Researcher: What are the two sequences?

Modeller: The target is protein AIM7 from Saccharomycetales: MSNLYKIGTETRNKIKKFRTSTARTDSIKALSIKIEPKPSYEIIVDEDEQEELDEIEDLSELAEILPDNSPRFVLTAYPTTTKDGFKQTPLVLVYWKPMTVVSQEWKMLYAGALEMIREECGTFKLIEVSSGLEDDSDVEELREQLENC

The starting binder is a 77-residue minibinder: HSEEERAIAKAIYDKLLAPHEARQEELDEVKEKMKEVRKSGGEGAEEKMERLRKAMKRVKAVLKFIYLLMEPYMESQ

Here is the predicted structure of the unmutated complex.
């Protein structure tokens, strides 16, 4: 009764592996995390989406892969260079919740899990994406937010 | 007064669900085709992707329009 959501050992291990494997990446890396519907409400990696996400080279491809009718938690490693010339690859949680999600149940379900996911991913930076990345300006806004971490 | 307004809002919202679901299914189909092209690659893959991106943009524009029609009534659901 105390825990609506479930994060299994497999998911925790995939998150840990993502964090260690992307620490020095030269390209964007993303891990798509979803909540299974009732009755389980299990938090898992979306393996179908990962097949495509593992091959992305640009932020605009997120809109082509991520769903328009459901939110996602997207753990993102985005390599950047500071103005001082230092290279870093911060981990940022991108909360994907496009305007085209009409299910109030899904909106509430993901909103309720957000704190738990942030803790499990070990990320302090959160970027909410409600635009669906439809326009080049939406993609550029996300790029700027990722670069200013 | 609020019960009658909620009933009207529900009726409008319910009428928009079917066209929204139909467009969402169309979008899912386009995205599945994009996934197949990414996996297979090959000659003509970039041209196919460009056509699919245009189709995706058209379907998303319709979905956004339907969402904007539904939005005023969503909180009453």
């Amino acid at each position: 009764m105390s825990n609506l959501y479930k994060i299994g050992t497999e998911t925790r291990n995939k998150i840990k592996k993502f964090r260690t494997s992307t620490a020095r990446t030269d390209s964007i890396k993303a891990l798509s995390i979803k909540i299974e519907p009732k009755p389980s409400y299990e938090i898992i990696v979306d393996e179908d989406e990962q097949e495509e996400l593992d091959e992305i080279e640009d932020l605009s491809e997120l809109a082509e892969i991520l769903p328009d009718n459901s939110p996602r938690f997207v753990l993102t490693a985005y390599p950047t260079t500071t103005k001082d010339g230092f290279k870093q690859t911060p981990l940022v949680l991108v909360y994907w919740k496009p305007m085209t999600v009409v299910s109030q149940e899904w909106k509430m379900l993901y909103a309720g899990a957000l704190e738990m996911i942030r803790e499990e991913c070990g990320t302090f930076k959160l970027i909410e994406v409600s635009s669906g990345l439809e326009d080049d300006s939406d993609v550029e806004e996300l790029r700027e937010q990722l670069e200013n971490c | 007064h609020s019960e009658e307004e909620r009933a009207i809002a529900k009726a409008i919202y319910d009428k928009l669900l079917a066209p929204h679901e139909a467009r969402q299914e169309e979008l899912d189909e386009v995205k599945e085709k994009m996934k197949e092209v990414r996996k297979s690659g090959g000659e003509g893959a970039e041209e196919k992707m460009e056509r699919l991106r245009k189709a995706m943009k058209r379907v998303k524009a319709v979905l956004k329009f339907i969402y904007l029609l539904m939005e005023p009534y969503m909180e009453s659901q």

Researcher: Where does it sit?

Modeller: Its two helices cover an acidic stretch of the target, including Glu51, Glu52, Glu64 and Asp68, and a more hydrophobic loop from Met99 to Val102. All structures and outcomes here are computed, not measured, and real binding may differ.

Researcher: What happens when the binder's histidine 20 goes to glutamine and tyrosine 67 to glutamate?

Modeller: Predicted affinity decreases. The original rings, one on each helix, rest against target Val102 and Met99 respectively. The variant has no reliable placement, perhaps because polar replacements suit that greasy loop poorly.

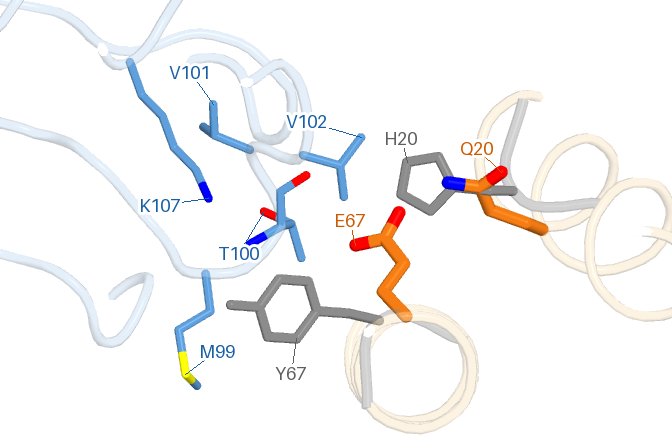
Histidine 20 to glutamine and tyrosine 67 to glutamate near target Met99 and Val102, with old side chains gray, new ones orange and target residues blue. Dashes in these pictures mark polar contacts in a single prediction; some don't hold up in repeat predictions, and the text doesn't count them.

Researcher: And glutamine 24 to asparagine, methionine 34 to glutamate and methionine 74 to alanine?

Modeller: That variant is far less likely to bind, by the model. The originals touch target Asn69, Glu64 and Val102 respectively, and the new complex is uncertain. A glutamate facing Glu64 could repel it, though no mutation is isolated.

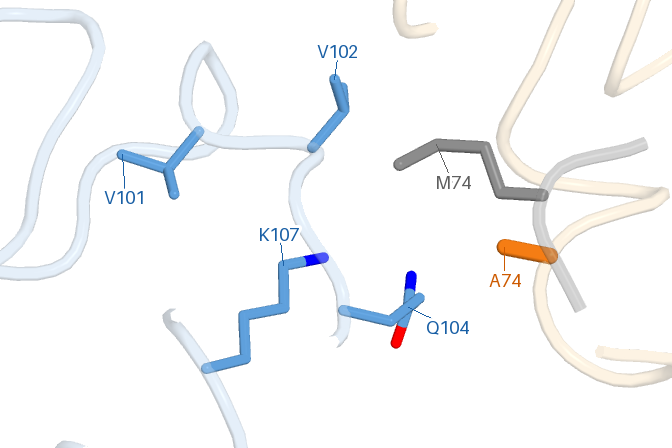
Methionine 74 to alanine, with target Val102, Gln104 and Lys107.

Researcher: What about arginine 38 to methionine, lysine 39 to leucine and arginine 53 to aspartate?

Modeller: Predicted affinity falls sharply. In the baseline, still the starting design, these residues form salt bridges to target Glu51, Glu52 and Glu64. Stripping their positive charge probably explains why no convincing complex forms.

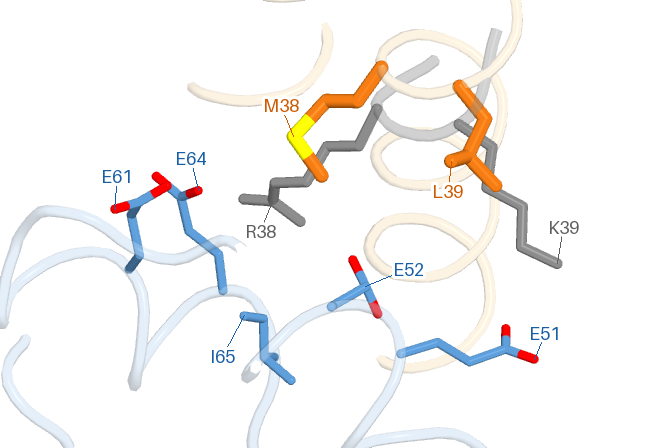
Arginine 38 to methionine and lysine 39 to leucine, overlaid on the earlier pose near target Glu51, Glu52 and Glu64.

Researcher: Lysine 31 to methionine, in the first helix?

Modeller: This is expected to be a stronger binder, and it becomes the baseline. Lysine bridges to target Asp68 and hydrogen-bonds to the backbone of Ala63 and Leu66. Methionine gives those up, keeps touching Glu64 and reaches Ile65, while binder Gln24 gains a hydrogen bond to Asp68. Nonpolar packing may outweigh the lost polar bonds.

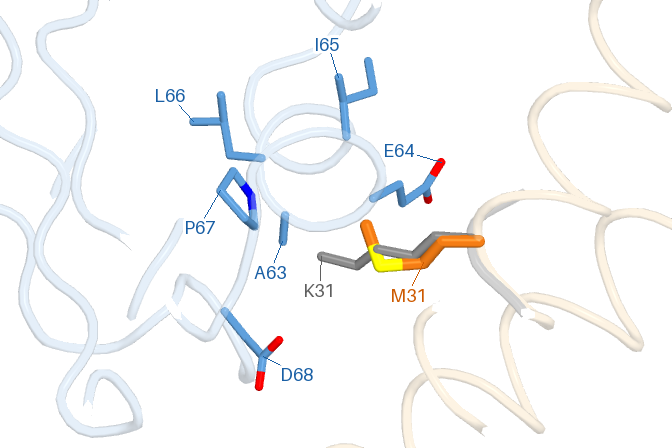
Lysine 31 to methionine beside target Glu64, Ile65 and Asp68.

Researcher: Then methionine 31 to leucine, with lysine 39 to arginine?

Modeller: The pair is computed to be strongly unfavorable. Arg39 preserves the bridge to target Glu51, but binder Lys35 loses its own. Leu31 touches target Glu64 and misses Ile65, possibly because a shorter, branched side chain lacks the reach.

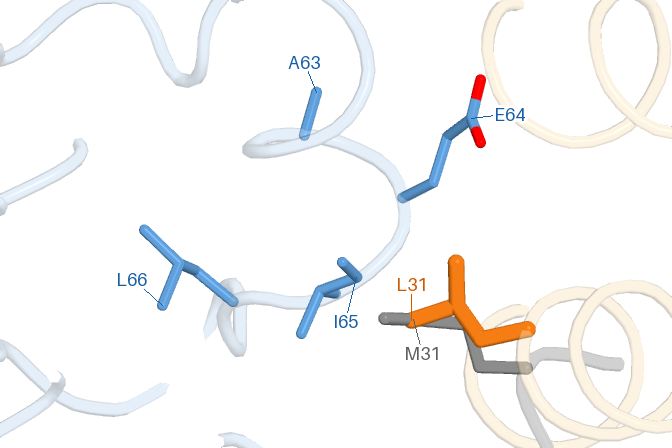
Methionine 31 to leucine beside target Glu64 and Ile65.

Researcher: How about leucine 63 to isoleucine and tyrosine 67 to alanine, in the second helix?

Modeller: Predicted affinity increases, and both carry forward. Leu63 only grazes target Asp68, whereas Ile63 sits against Thr100, and Ala67 still touches Met99. Binder Tyr13 gains a hydrogen bond to the target's Val102 backbone, and binder Lys60 recovers a bridge to Asp68. Less bulk may let the helix settle, but the credit belongs to the pair.

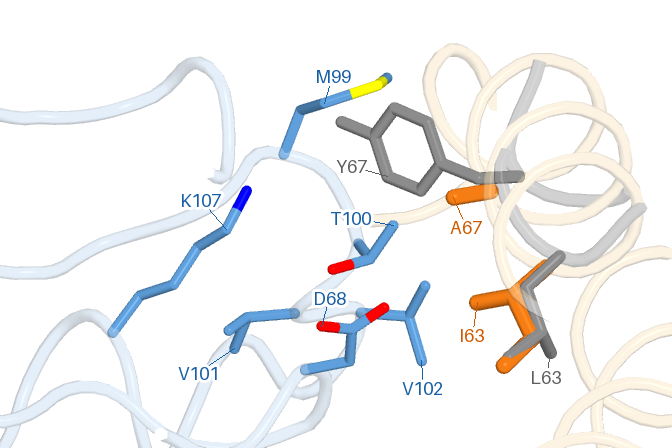
Leucine 63 to isoleucine and tyrosine 67 to alanine near target Asp68, Met99 and Thr100.

Researcher: Arginine 38 to glutamine, arginine 53 to glutamate and methionine 56 to isoleucine?

Modeller: A much weaker binder is expected. All three originals meet target Glu64, and Arg38 also pairs with Glu52. The variant cannot be placed with confidence, which again suggests these acids need positive partners.

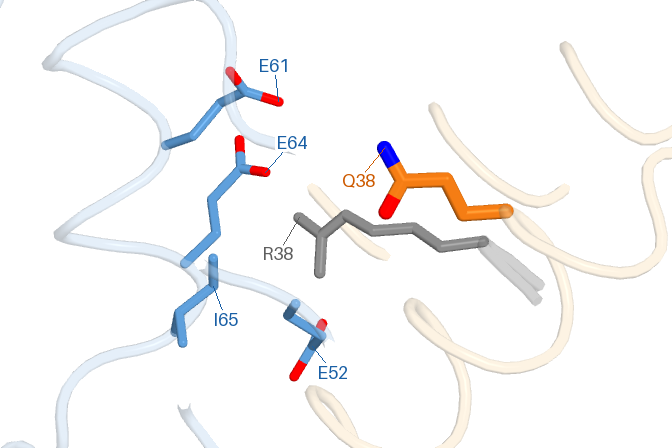
Arginine 38 to glutamine, overlaid on the earlier pose near target Glu52 and Glu64.

Researcher: Tyrosine 13 to tryptophan, in the first helix?

Modeller: Predicted affinity is essentially unchanged, so the baseline stays. The hydrogen bond to the target's Val102 backbone gives way to ring packing on that residue, apparently an even trade.

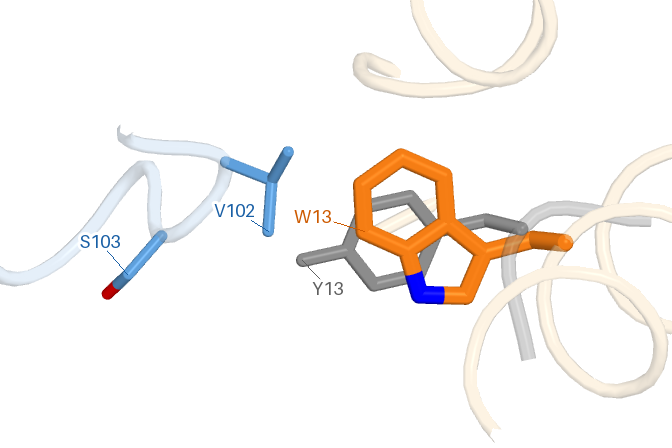
Tyrosine 13 to tryptophan beside target Val102 and Ser103.

Researcher: Methionine 74 to lysine, in the binder's tail?

Modeller: By the model, it is less likely to bind. Methionine lies against target Val102 and Lys107. Lysine loses that packing and brings its charge near Lys107, so repulsion plausibly contributes in this setting.

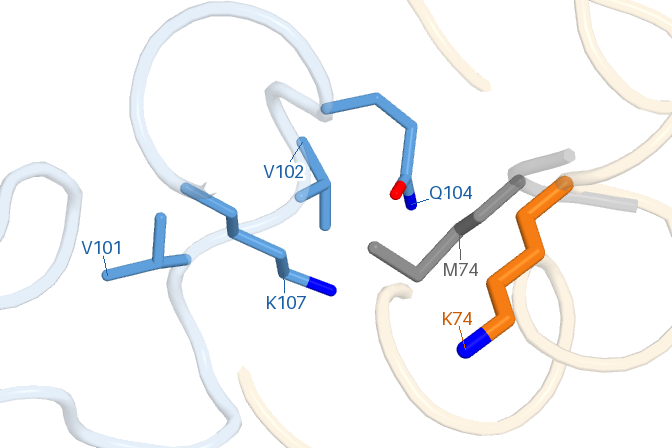
Methionine 74 to lysine near target Val102 and Lys107.

Researcher: Lysine 35 to asparagine with isoleucine 63 to tyrosine?

Modeller: Together they are computed to be very unfavorable. Lys35 engages target Asp48, Glu51 and Glu52, and Ile63 fits against Thr100. With no dependable structure for the variant, lost charge and crowding by tyrosine are both possible causes.

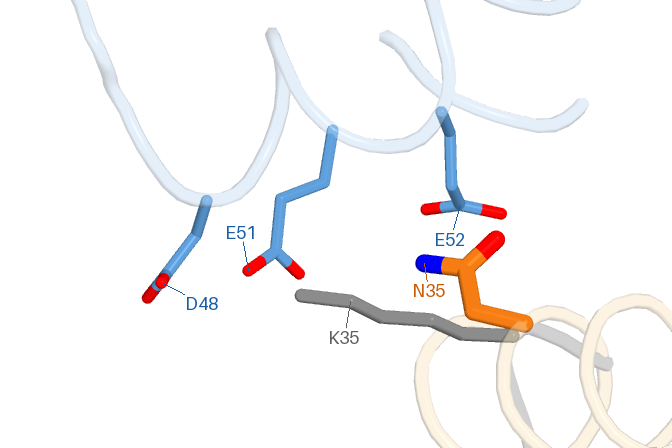
Lysine 35 to asparagine, overlaid on the earlier pose near target Asp48, Glu51 and Glu52.

Researcher: Glutamine 24 to lysine alone?

Modeller: Predicted affinity drops steeply. Either residue touches target Asn69, but binder Lys60 now loses Asp68 and binder Arg53 stops packing against Glu64. The local contact doesn't explain the drop; the added charge may disturb the wider fit.

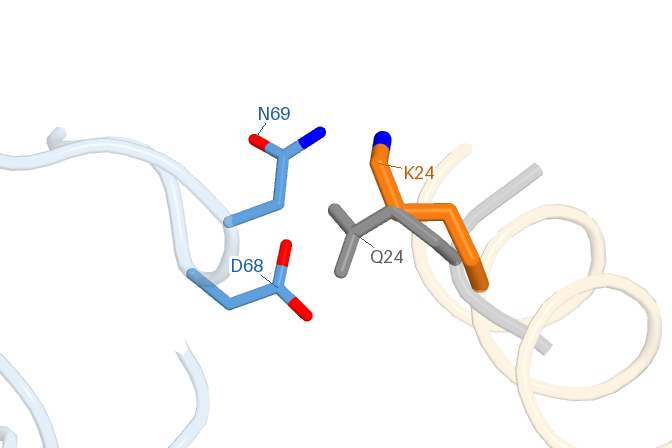
Glutamine 24 to lysine beside target Asp68 and Asn69.

Researcher: Methionine 31 to arginine?

Modeller: It is about as likely to bind, by the model, and methionine stays. Arginine swaps packing on target Glu64 and Ile65 for a bridge to Asp68 and backbone hydrogen bonds to Glu64 and Leu66. Two chemistries seem to serve here, though the contacts don't show why the similar lysine fares less well than methionine.

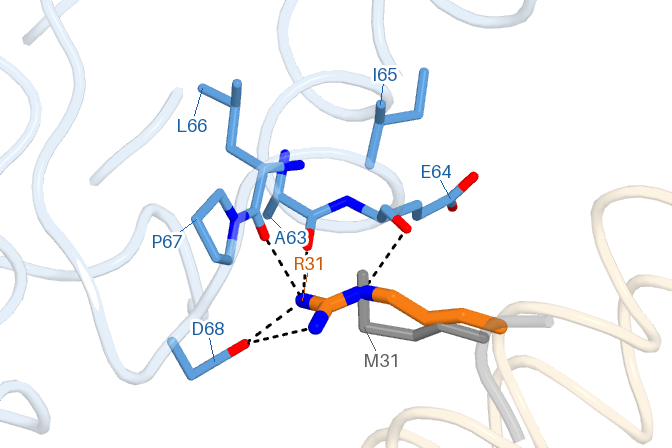
Methionine 31 to arginine near target Glu64, Leu66 and Asp68.

Researcher: Glutamine 24 to alanine, lysine 64 to glutamate and leucine 68 to glutamine?

Modeller: This is expected to be a far weaker binder, with no clear docking position. In the baseline, Gln24 touches target Asn69, binder Lys64 and Leu68 cover target Met99, and Lys64 pairs with target Glu134. Reversing that charge and removing hydrophobic cover could both hurt.

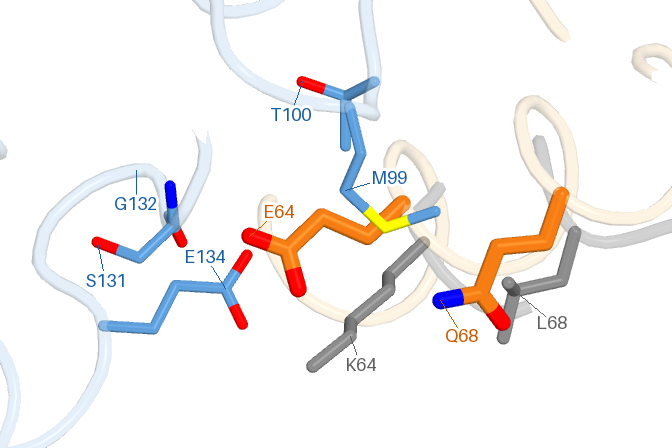
Lysine 64 to glutamate and leucine 68 to glutamine, overlaid on the earlier pose near target Met99 and Glu134.

Researcher: Leucine 17 to isoleucine, methionine 74 to arginine and glutamine 77 to histidine?

Modeller: The combination is computed to be unfavorable. Arg74 trades methionine's packing for the target's Val102 backbone and Gln104, the partners Gln77 holds in the baseline. His77 has no lasting contact, and position 17 loses its faint touch on Val102. The tail seems to relocate contacts rather than add any.

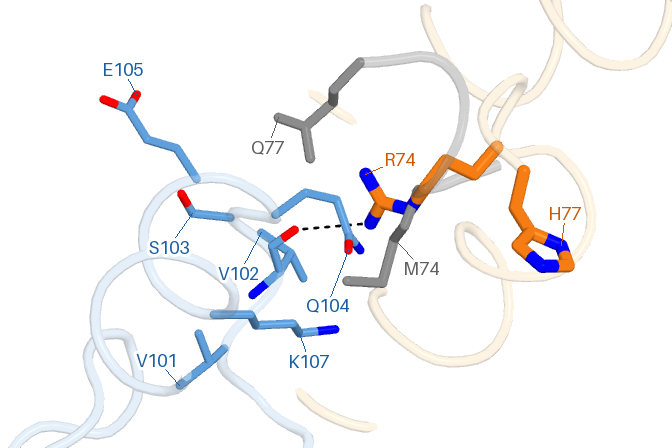
Methionine 74 to arginine and glutamine 77 to histidine near target Val102 and Gln104.

Researcher: Tyrosine 13 to tryptophan, histidine 20 to tyrosine and methionine 74 to lysine together?

Modeller: Predicted affinity rises greatly, making this the baseline. Trp13 packs against target Val102, and Tyr20 keeps histidine's Val102 contact and hydrogen bond to the Thr100 backbone. Lys74 now rests on target Gln104 without the close approach to Lys107. Separately, the tryptophan is neutral and the lysine unfavorable, so Tyr20 or some cooperation may be responsible, but Tyr20 never appears alone.

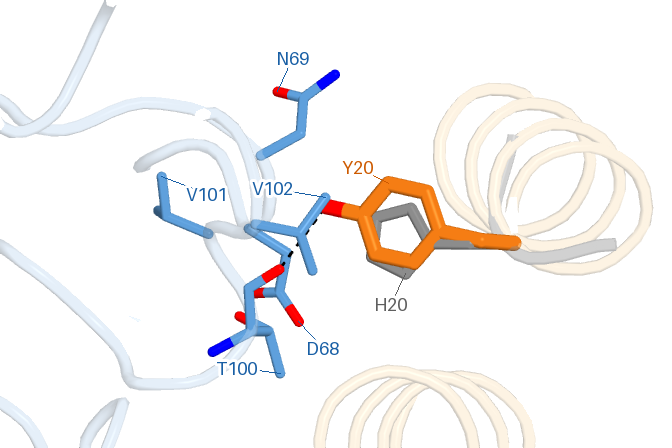
Histidine 20 to tyrosine beside target Thr100 and Val102.

Researcher: Leucine 68 to isoleucine, methionine 70 to lysine and lysine 74 to arginine?

Modeller: The model finds this much less likely to bind. Positions 68 and 70 still touch target Met99 and Val102, while Arg74 loses Gln104. Binder Glu71 gains a bridge to target Lys107, evidently not enough. Placing a charge against hydrophobic Val102 may be costly.

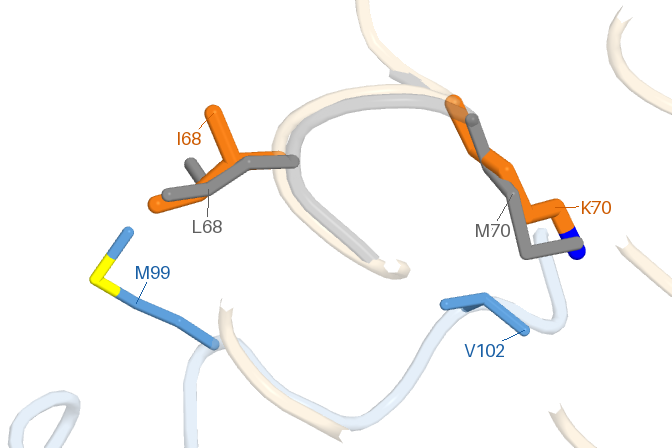
Methionine 70 to lysine and leucine 68 to isoleucine beside target Met99 and Val102.

Researcher: Which design comes out best?

Modeller: The one carrying Trp13, Tyr20, Met31, Ile63, Ala67 and Lys74. It has a confidently modelled interface and is expected to be a far stronger binder than the start: HSEEERAIAKAIWDKLLAPYEARQEELDEVMEKMKEVRKSGGEGAEEKMERLRKAMKRVKAVIKFIALLMEPYKESQ

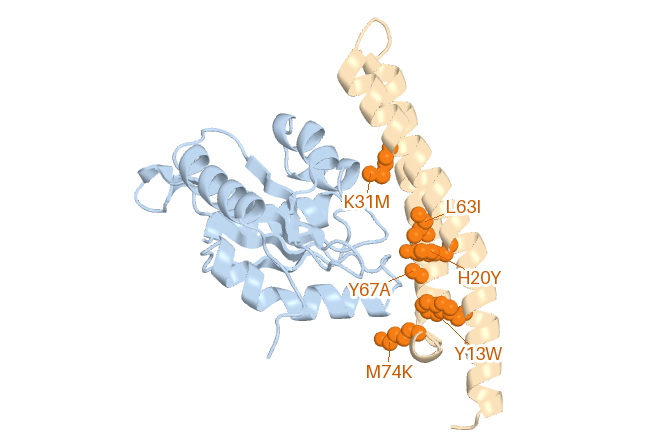
The final complex, with the target pale blue, the binder pale orange and side chains that differ from the start as orange spheres.

Researcher: So what does this target want?

Modeller: The predictions favor positive side chains at binder positions 35, 38, 39, 53, 60 and 64, facing the target's acids. At the target's hydrophobic loop, they favor binder aromatics at 13 and 20 and methionine at 70 around Val102, isoleucine at 63 on Thr100, and leucine at 68 on Met99, with alanine sufficient at 67. Binder position 31 suits methionine or arginine, and 24 does best as glutamine. Lysine at 74 is favored only alongside Trp13 and Tyr20.

They argue against removing or reversing the salt-bridging charges, making the binder's hydrophobic contacts polar, and assuming that extra positive charge helps, as lysine at 24 shows. Most of this rests on combined mutations, so the pattern is firmer than any single position.